Interviewer: The target is the small subunit of 3-isopropylmalate dehydratase from Pseudomonadota: MQKFSSHTGTAVALLADNINTDQIIPSREMKRVSKHGLADGLFANLRYSDAATGGKNPNPEFVLNQPHANGASLLLSGANFGCGSSREHAVWALQEFGFRVIVASSFGSIFFDNCIANGMLPIILDQKNIATLAEHSKTGPLTVDLQQRSITSSSIRCYFNLDSNRQELLLNGLSAIDMTLKLAHEIENFIKNDESLRPWLYPQPEGAAKYRSQIPQPEAVAKRKTND

The starting design is an 80-residue minibinder: GKLTPKQQKEVKNSEKLQKIIKFIEEGKFDDAEEELEKSIETNPKFLFVKELYRRYLEGSGISSIEELRKYMQYRLFKDN

Predicted structure:
Amino acid sequence: MQKFSSHTGTAVALLADNINTDQIIPSREMKRVSKHGLADGLFANLRYSDAATGGKNPNPEFVLNQPHANGASLLLSGANFGCGSSREHAVWALQEFGFRVIVASSFGSIFFDNCIANGMLPIILDQKNIATLAEHSKTGPLTVDLQQRSITSSSIRCYFNLDSNRQELLLNGLSAIDMTLKLAHEIENFIKNDESLRPWLYPQPEGAAKYRSQIPQPEAVAKRKTND
Amino acid sequence: GKLTPKQQKEVKNSEKLQKIIKFIEEGKFDDAEEELEKSIETNPKFLFVKELYRRYLEGSGISSIEELRKYMQYRLFKDN
Repeated sequence: MQKFSSHTGTAVALLADNINTDQIIPSREMKRVSKHGLADGLFANLRYSDAATGGKNPNPEFVLNQPHANGASLLLSGANFGCGSSREHAVWALQEFGFRVIVASSFGSIFFDNCIANGMLPIILDQKNIATLAEHSKTGPLTVDLQQRSITSSSIRCYFNLDSNRQELLLNGLSAIDMTLKLAHEIENFIKNDESLRPWLYPQPEGAAKYRSQIPQPEAVAKRKTND
Repeated sequence: GKLTPKQQKEVKNSEKLQKIIKFIEEGKFDDAEEELEKSIETNPKFLFVKELYRRYLEGSGISSIEELRKYMQYRLFKDN
């Protein structure tokens, strides 16, 4: 997962509502089980005029095939982007194609968090701000600053909301998780101390309790107390 | 012992984590992922839990369910 702090790039507008994950990446394009090789399948049913026969001849009316969309890294869209199934392949296809930022008036909730988990920034803005950004994107790049939570063009600035946990994950990328994996000793010490202080967070697994009750015990063995 | 509202929230999050771990132990990965998505909706800290889950499935730095449980517990509760 790449870190995200700021990004400047060309935006392309696909302002339709209800772009679902099947439209983003058709199931037939998901035969590849890896993150690689999905970019050719991105929007395949819209992007290729001969998609029904498996062809890849560009549809000249589709926005991604137009010259101003070349090298685009921001996608501006409408309501409910990424609705439908929870397939991470949709995010992988968008990312491999070159997108770093998706701006929409709303998202499918699972798609939204799949973006964040993969280092792609999903931004919610109202339709008027999206339309304004789409117009300005025709004459220059857009700049997204995650720390300031802003999108700017030459003469406008929009602000967006993102909770601090999601912001932290994007800013730090996988480095926060990598650091956690290196702290095995500190984590053991945390668990020992915390179990004493907050025993209600450490209930026994059902299986462990089952096995303990099956072991013959002296009649004097006191039962464990689990309140607090 | 009556739990405070903060402690009640902590218990609820712990119960969600235990449910996720149980699905993983049973090999019910679709169920584990569904519970992860539900848990993220109410507590974004579960995004870290989901990433640790992915590392476990990939074999990247987490070699057992017991390790996975400890890392997830730590990330979910270390700052509470």

Where does it sit?

Designer: All structures and binding outcomes here are computed predictions, not measurements. Residues numbered up to 80 are the binder's unless I say otherwise, and higher numbers are the target's. The binder's helix 1 lies against W200 and L201, helix 2 touches D113, helix 3 crosses R166, L169 and I177, and helix 4 covers L181, I187, F190 and I191.

Interviewer: The first round is G61S+R69K+Y74F+K78A. Is its predicted effect on affinity positive, negative, or null?

Designer: Essentially null, so the starting design stays. In helix 4, F74 rests on T180, I187 and F190 as tyrosine does, suggesting the hydroxyl is dispensable here. Loop positions 61 and 78 still graze L181 and contact F190, respectively, while neither residue at 69 engages the target.

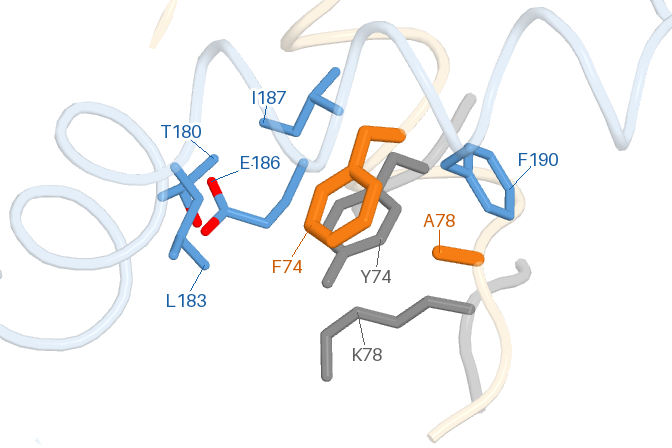
Y74F+K78A near target T180, I187 and F190, with old side chains gray, new ones orange and target residues blue. Throughout, dashed lines are the polar contacts of just the one model drawn; the description keeps to bonds found in a majority of the models.

Interviewer: Would P44A strengthen the modelled grip?

Designer: Yes, it strengthens predicted binding and is carried forward. Proline in helix 3 leans on D163 and R166, which alanine only brushes, so contacts don't explain the gain. Alanine may suit the helical backbone better.

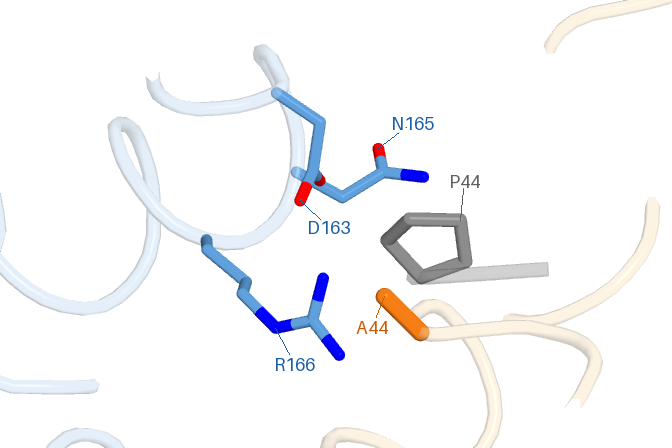
P44A beside target D163, N165 and R166.

Interviewer: Is L3M+K45L+L47W+Y74V expected to bind more tightly than the best design so far?

Designer: No, far less tightly, and it has no reliable placement. Beforehand, L3 in a loop and K45 and L47 in helix 3 only skim the target, whereas Y74 sits against T180, I187 and F190. Losing that ring could leave a gap, or W47 could crowd its neighbors, but neither is tested alone.

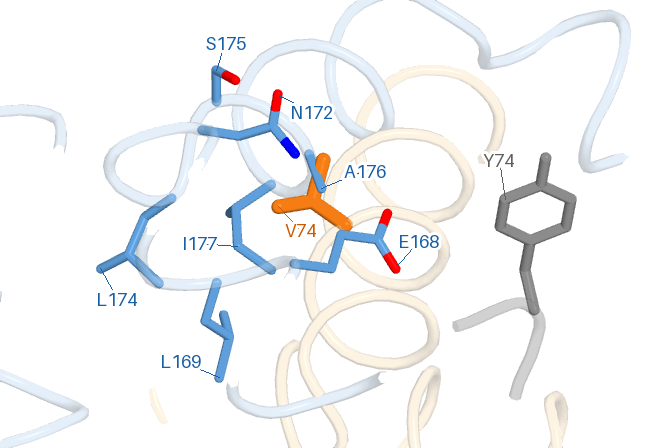
Y74V laid onto the earlier pose, with target L169, L174 and I177.

Interviewer: Is Q18W+E51L a worse binder in the prediction?

Designer: Yes, it is worse, and is set aside. Q18 in helix 1 contacts P203, and E51 in helix 3 contacts L174 and I177. Nonpolar replacements look reasonable for such partners, but the variant's position is too uncertain to interpret.

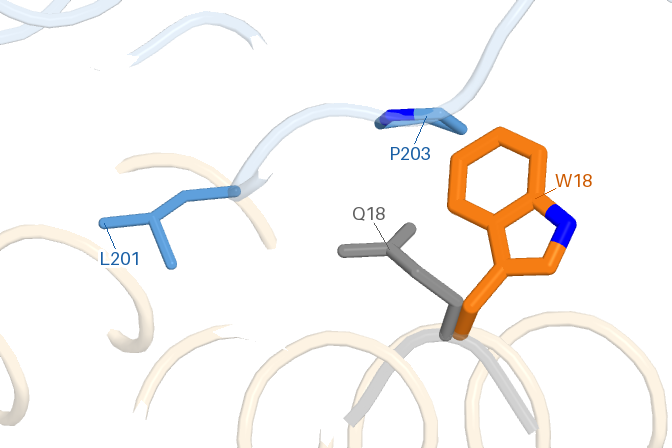
Q18W superimposed on the earlier pose, near target L201 and P203.

Interviewer: What about Q18W+E51L+E67Q+Y71V: positive, negative, or null?

Designer: Positive for predicted affinity, making it the best design so far. The binder shifts. W18 keeps P203 and hydrogen-bonds to the L201 backbone, while L51 lies against nonpolar L169 and I177. In helix 4, V71 retains L181 and I187 but gives up T180, and Y74 gains L183 and a hydrogen bond to E186.

Adding E67Q+Y71V thus rescues the previous pair. Position 67 has no lasting target contact, so my inference is that the smaller residue at 71 lets the binder settle differently.

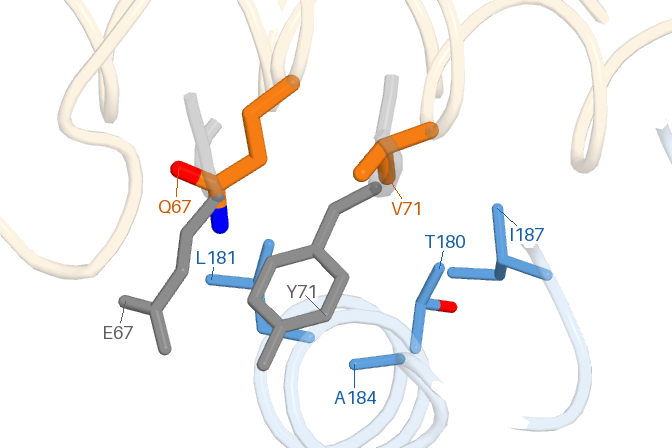
Y71V+E67Q with target T180, L181, A184 and I187.

Interviewer: Would E33S+I65R tighten the hold?

Designer: No, the predicted hold is much weaker, with no dependable pose. Neither E33 in helix 2 nor I65 in helix 4 steadily touches the target beforehand. The damage may lie within the binder's own fold.

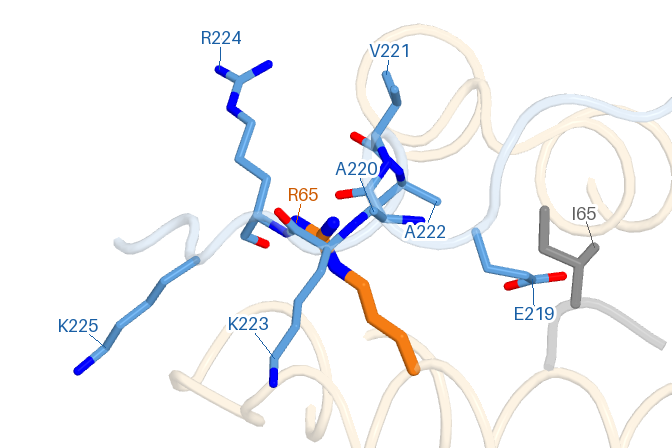
I65R overlaid on the earlier pose, with target residues E219 through K225.

Interviewer: Does W18Q+A44P+R55Y+I65V bind more tightly than the best design so far?

Designer: No, less tightly, as modelled. Q18 lacks tryptophan's hydrogen bond to L201, and the less favored proline returns at 44. In helix 3, Y55 gains L181 but replaces arginine's salt bridge to D178 with a hydrogen bond. V65 reaches I215, and the shifted pose brings both an attractive K50 and a repulsive E37 near E88. No single mutation can take the blame.

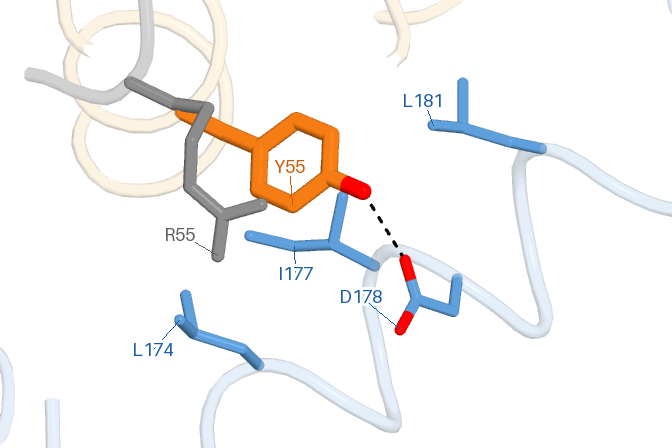
R55Y among target L174, I177, D178 and L181.

Interviewer: Is L3F worse at binding?

Designer: No, it is predicted to be about equivalent, and isn't adopted. Leucine in this loop now has no steady partner, while phenylalanine reaches W200. Aromatic rings often pack well together, yet this added contact brings no clear benefit.

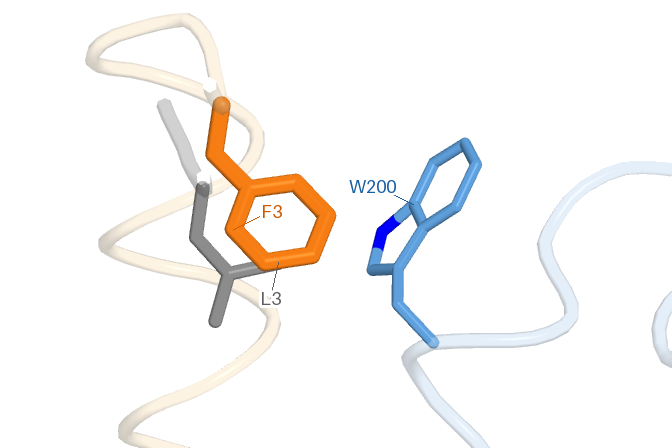
L3F next to target W200.

Interviewer: Which way does Q7L+F48V+V71N+K78F move affinity, if at all?

Designer: Sharply downward in the prediction, leaving no trustworthy pose. Beforehand, Q7 in helix 1 meets W200, F48 in helix 3 meets E168 and L169, V71 meets L181 and I187, and K78 meets F190. Shrinking the ring at 48 or putting a polar amide against nonpolar residues at 71 could be costly, though the effects can't be separated.

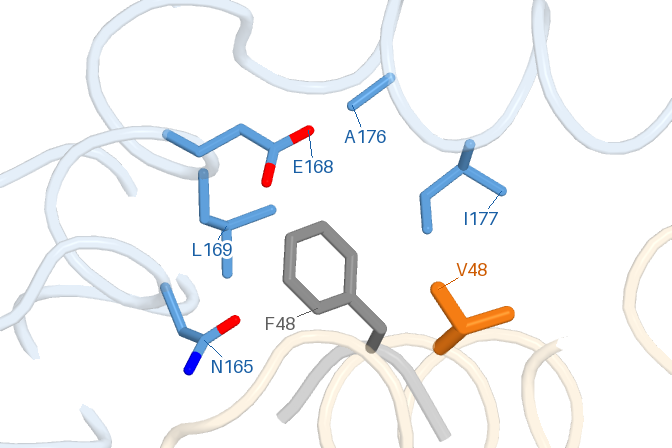
F48V placed on the earlier pose, near target E168, L169 and I177.

Interviewer: Would F29M+L47Y strengthen the grip?

Designer: No, it weakens the computed grip. Position 29 in helix 2 stays off the interface. L47 contacts D113 and R166, whereas Y47 hydrogen-bonds to the D113 backbone and leaves R166. As the binder moves, F77 gains Y202, but Q73 loses I191 and Y74 loses L183. The new bond may not repay that lost packing.

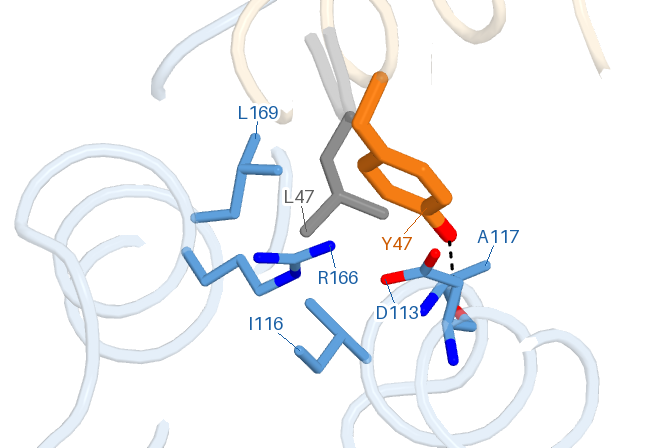
L47Y with target D113, A117, R166 and L169.

Interviewer: Does L3F+F48Y+Y53F+R55K bind more tightly than the best design so far?

Designer: Yes, more tightly by prediction, and all four are kept. F3 reaches W200 again. Y48 retains L169, adds I177 and hydrogen-bonds to E168, which phenylalanine's side chain cannot do. K55 preserves the D178 salt bridge and adds L181, while position 53 in helix 3 has no regular partner.

The pose shifts too, bringing L51 onto the target's M1 and costing W18 its hydrogen bond. Since L3F alone changes little, the gain probably needs at least one of the others.

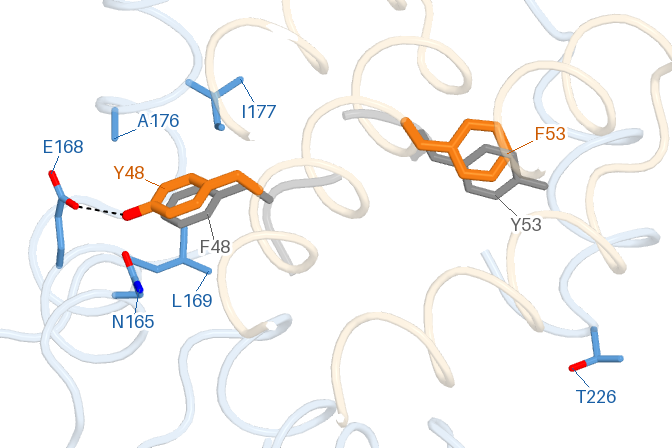
F48Y+Y53F with target E168, L169, I177 and T226.

Interviewer: Is A44L a poorer binder?

Designer: Yes, it is predicted to be poorer. Leucine contacts R166 just as alanine does. Elsewhere, K50 trades A117 for a hydrogen bond to N114, and L51 loses the target's M1. With alanine ahead of both proline and leucine, this position seems to suit a small, helix-friendly residue.

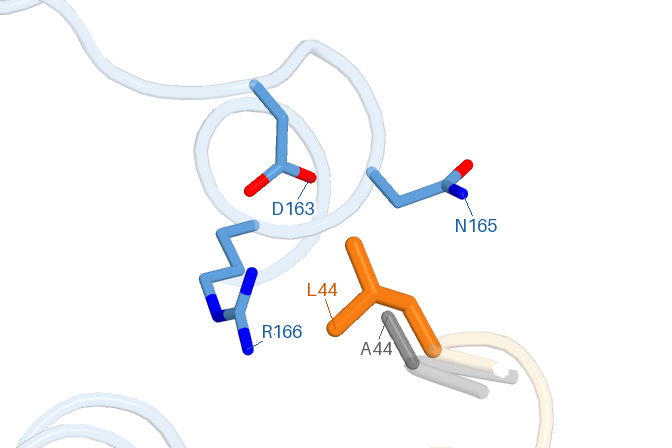
A44L near target D163, N165 and R166.

Interviewer: Is the effect of I62V positive, negative, or null?

Designer: Roughly null for computed affinity, so isoleucine stays. Either side chain reaches L181 from this loop, and contacts elsewhere are both gained and lost. Being one carbon shorter appears tolerable.

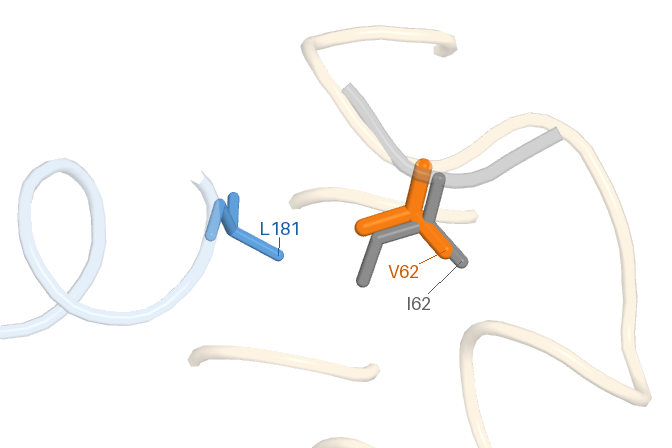
I62V beside target L181.

Interviewer: Would I65D improve the hold on the target?

Designer: No, predicted binding is far weaker, and no convincing pose emerges. I65 has no stable target contact, so I suspect it supports the binder's fold. Both variants with a charge here, arginine or aspartate, lose their pose, while the valine variant keeps one despite faring worse.

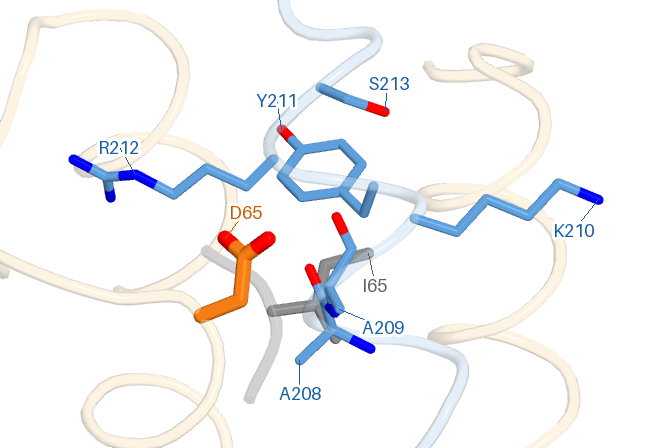
I65D with target residues A208 through S213.

Interviewer: Does Y48F+L51E+F53Y+V71Y bind more tightly?

Designer: No, it is expected to bind far less tightly. All four restore starting residues. F48 cannot keep the hydrogen bond to E168, and E51 leaves the target's M1 and L169, placing a charge beside nonpolar L174 and I177. Y53 stays uninvolved and Y71 adds I187, while Y74 loses T180 and K50 loses A117. A poorer chemical match along helix 3 is plausible, but not isolated.

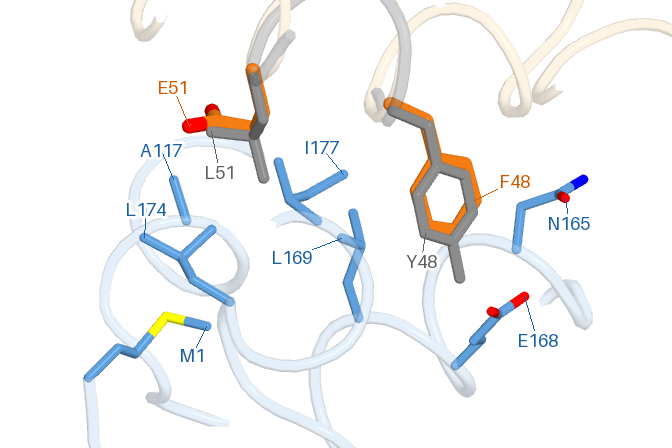
Y48F+L51E among target M1, E168, L169, L174 and I177.

Interviewer: Is E37N+Q73I worse at binding than the best design so far?

Designer: No, it is predicted to be better, and both are kept. In helix 4, I73 holds glutamine's contact with Y202 and adds I191, a good nonpolar match. In helix 2, N37 still touches I110, without glutamate's charge. W18 regains its L201 hydrogen bond and I40 forms a backbone one to R166, although Y48 loses its bond to E168. Either mutation, or both, could be responsible.

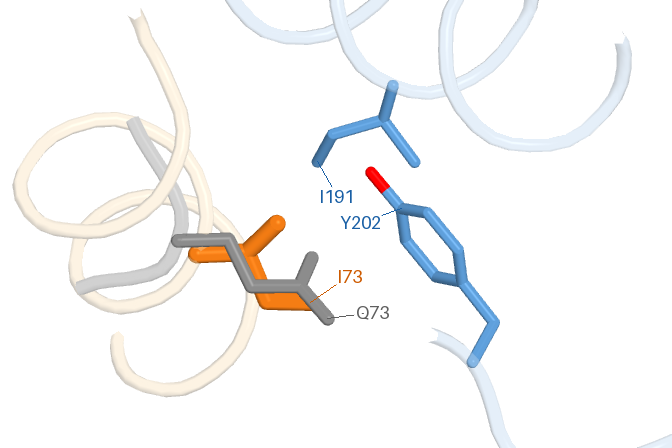
Q73I near target I191 and Y202, with the old binder laid onto the new pose.

Interviewer: And S14T+K50Q+I73V+F77W: positive, negative, or null?

Designer: Negative for modelled affinity, so it is dropped. In helix 1, T14 gains P203 but lacks serine's hydrogen bond to the L201 backbone. In helix 3, Q50 loses the bond to N114 and only grazes A117. In helix 4, V73 keeps the same partners, while W77 loses Y202. With the pose shifted, W18 also loses Y202 and its L201 bond. Loosening around those two target residues may explain the decline.

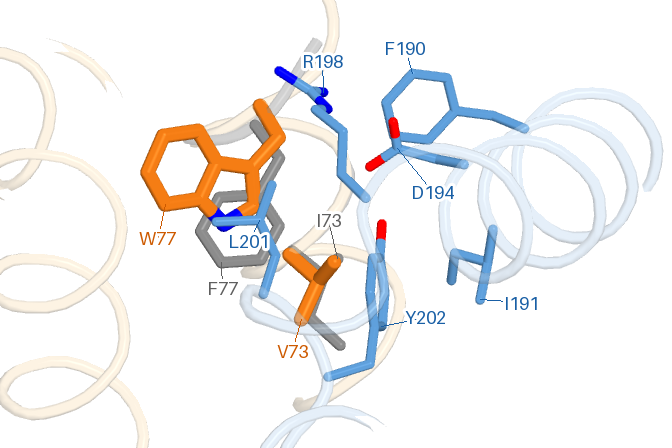
F77W+I73V with target F190, I191, R198, L201 and Y202.

Interviewer: Which design comes out best overall?

Designer: The one carrying L3F+Q18W+E37N+P44A+F48Y+E51L+Y53F+R55K+E67Q+Y71V+Q73I. It is predicted to bind far better than the start, with a confidently modelled interface.

Its sequence is: GKFTPKQQKEVKNSEKLWKIIKFIEEGKFDDAEEELNKSIETNAKFLYVKLLFRKYLEGSGISSIEQLRKVMIYRLFKDN

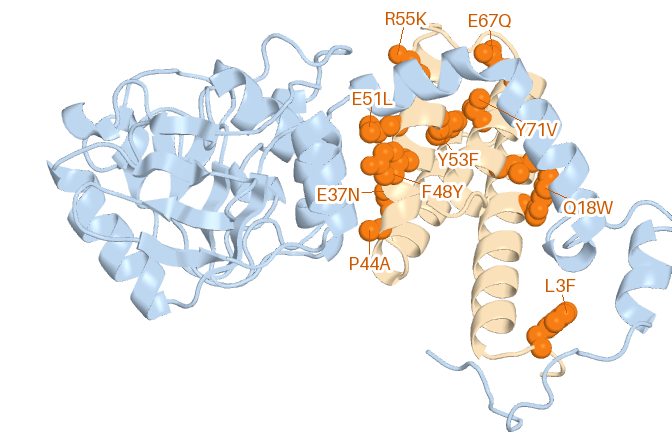
The whole final complex, target pale blue and binder pale orange, with side chains that differ from the start as orange spheres.

Interviewer: So what does this target want from a binder?

Designer: The predictions favor broad nonpolar packing supported by polar contacts. Helix 3 offers an aromatic ring at 48 and leucine at 51 to L169 and I177. Helix 4 offers branched aliphatic residues at 71 and 73 and rings at 74 and 77 to the surface formed by L181, I187, F190, I191 and Y202. S14 and W18 hydrogen-bond to the L201 backbone, and salt bridges join E10 to R198, R54 to E88, K55 to D178 and K70 to E188. Most of these preferences rest on grouped mutations or the modelled structure alone.

Single mutations speak more directly: the predictions favor alanine over proline or leucine at 44, accept isoleucine or valine at 62, and strongly favor isoleucine over aspartate at 65. They argue for avoiding charge at 65 and, more tentatively, for avoiding large rings at 47, small replacements at 48 and 74, and polar residues at 51 and 71.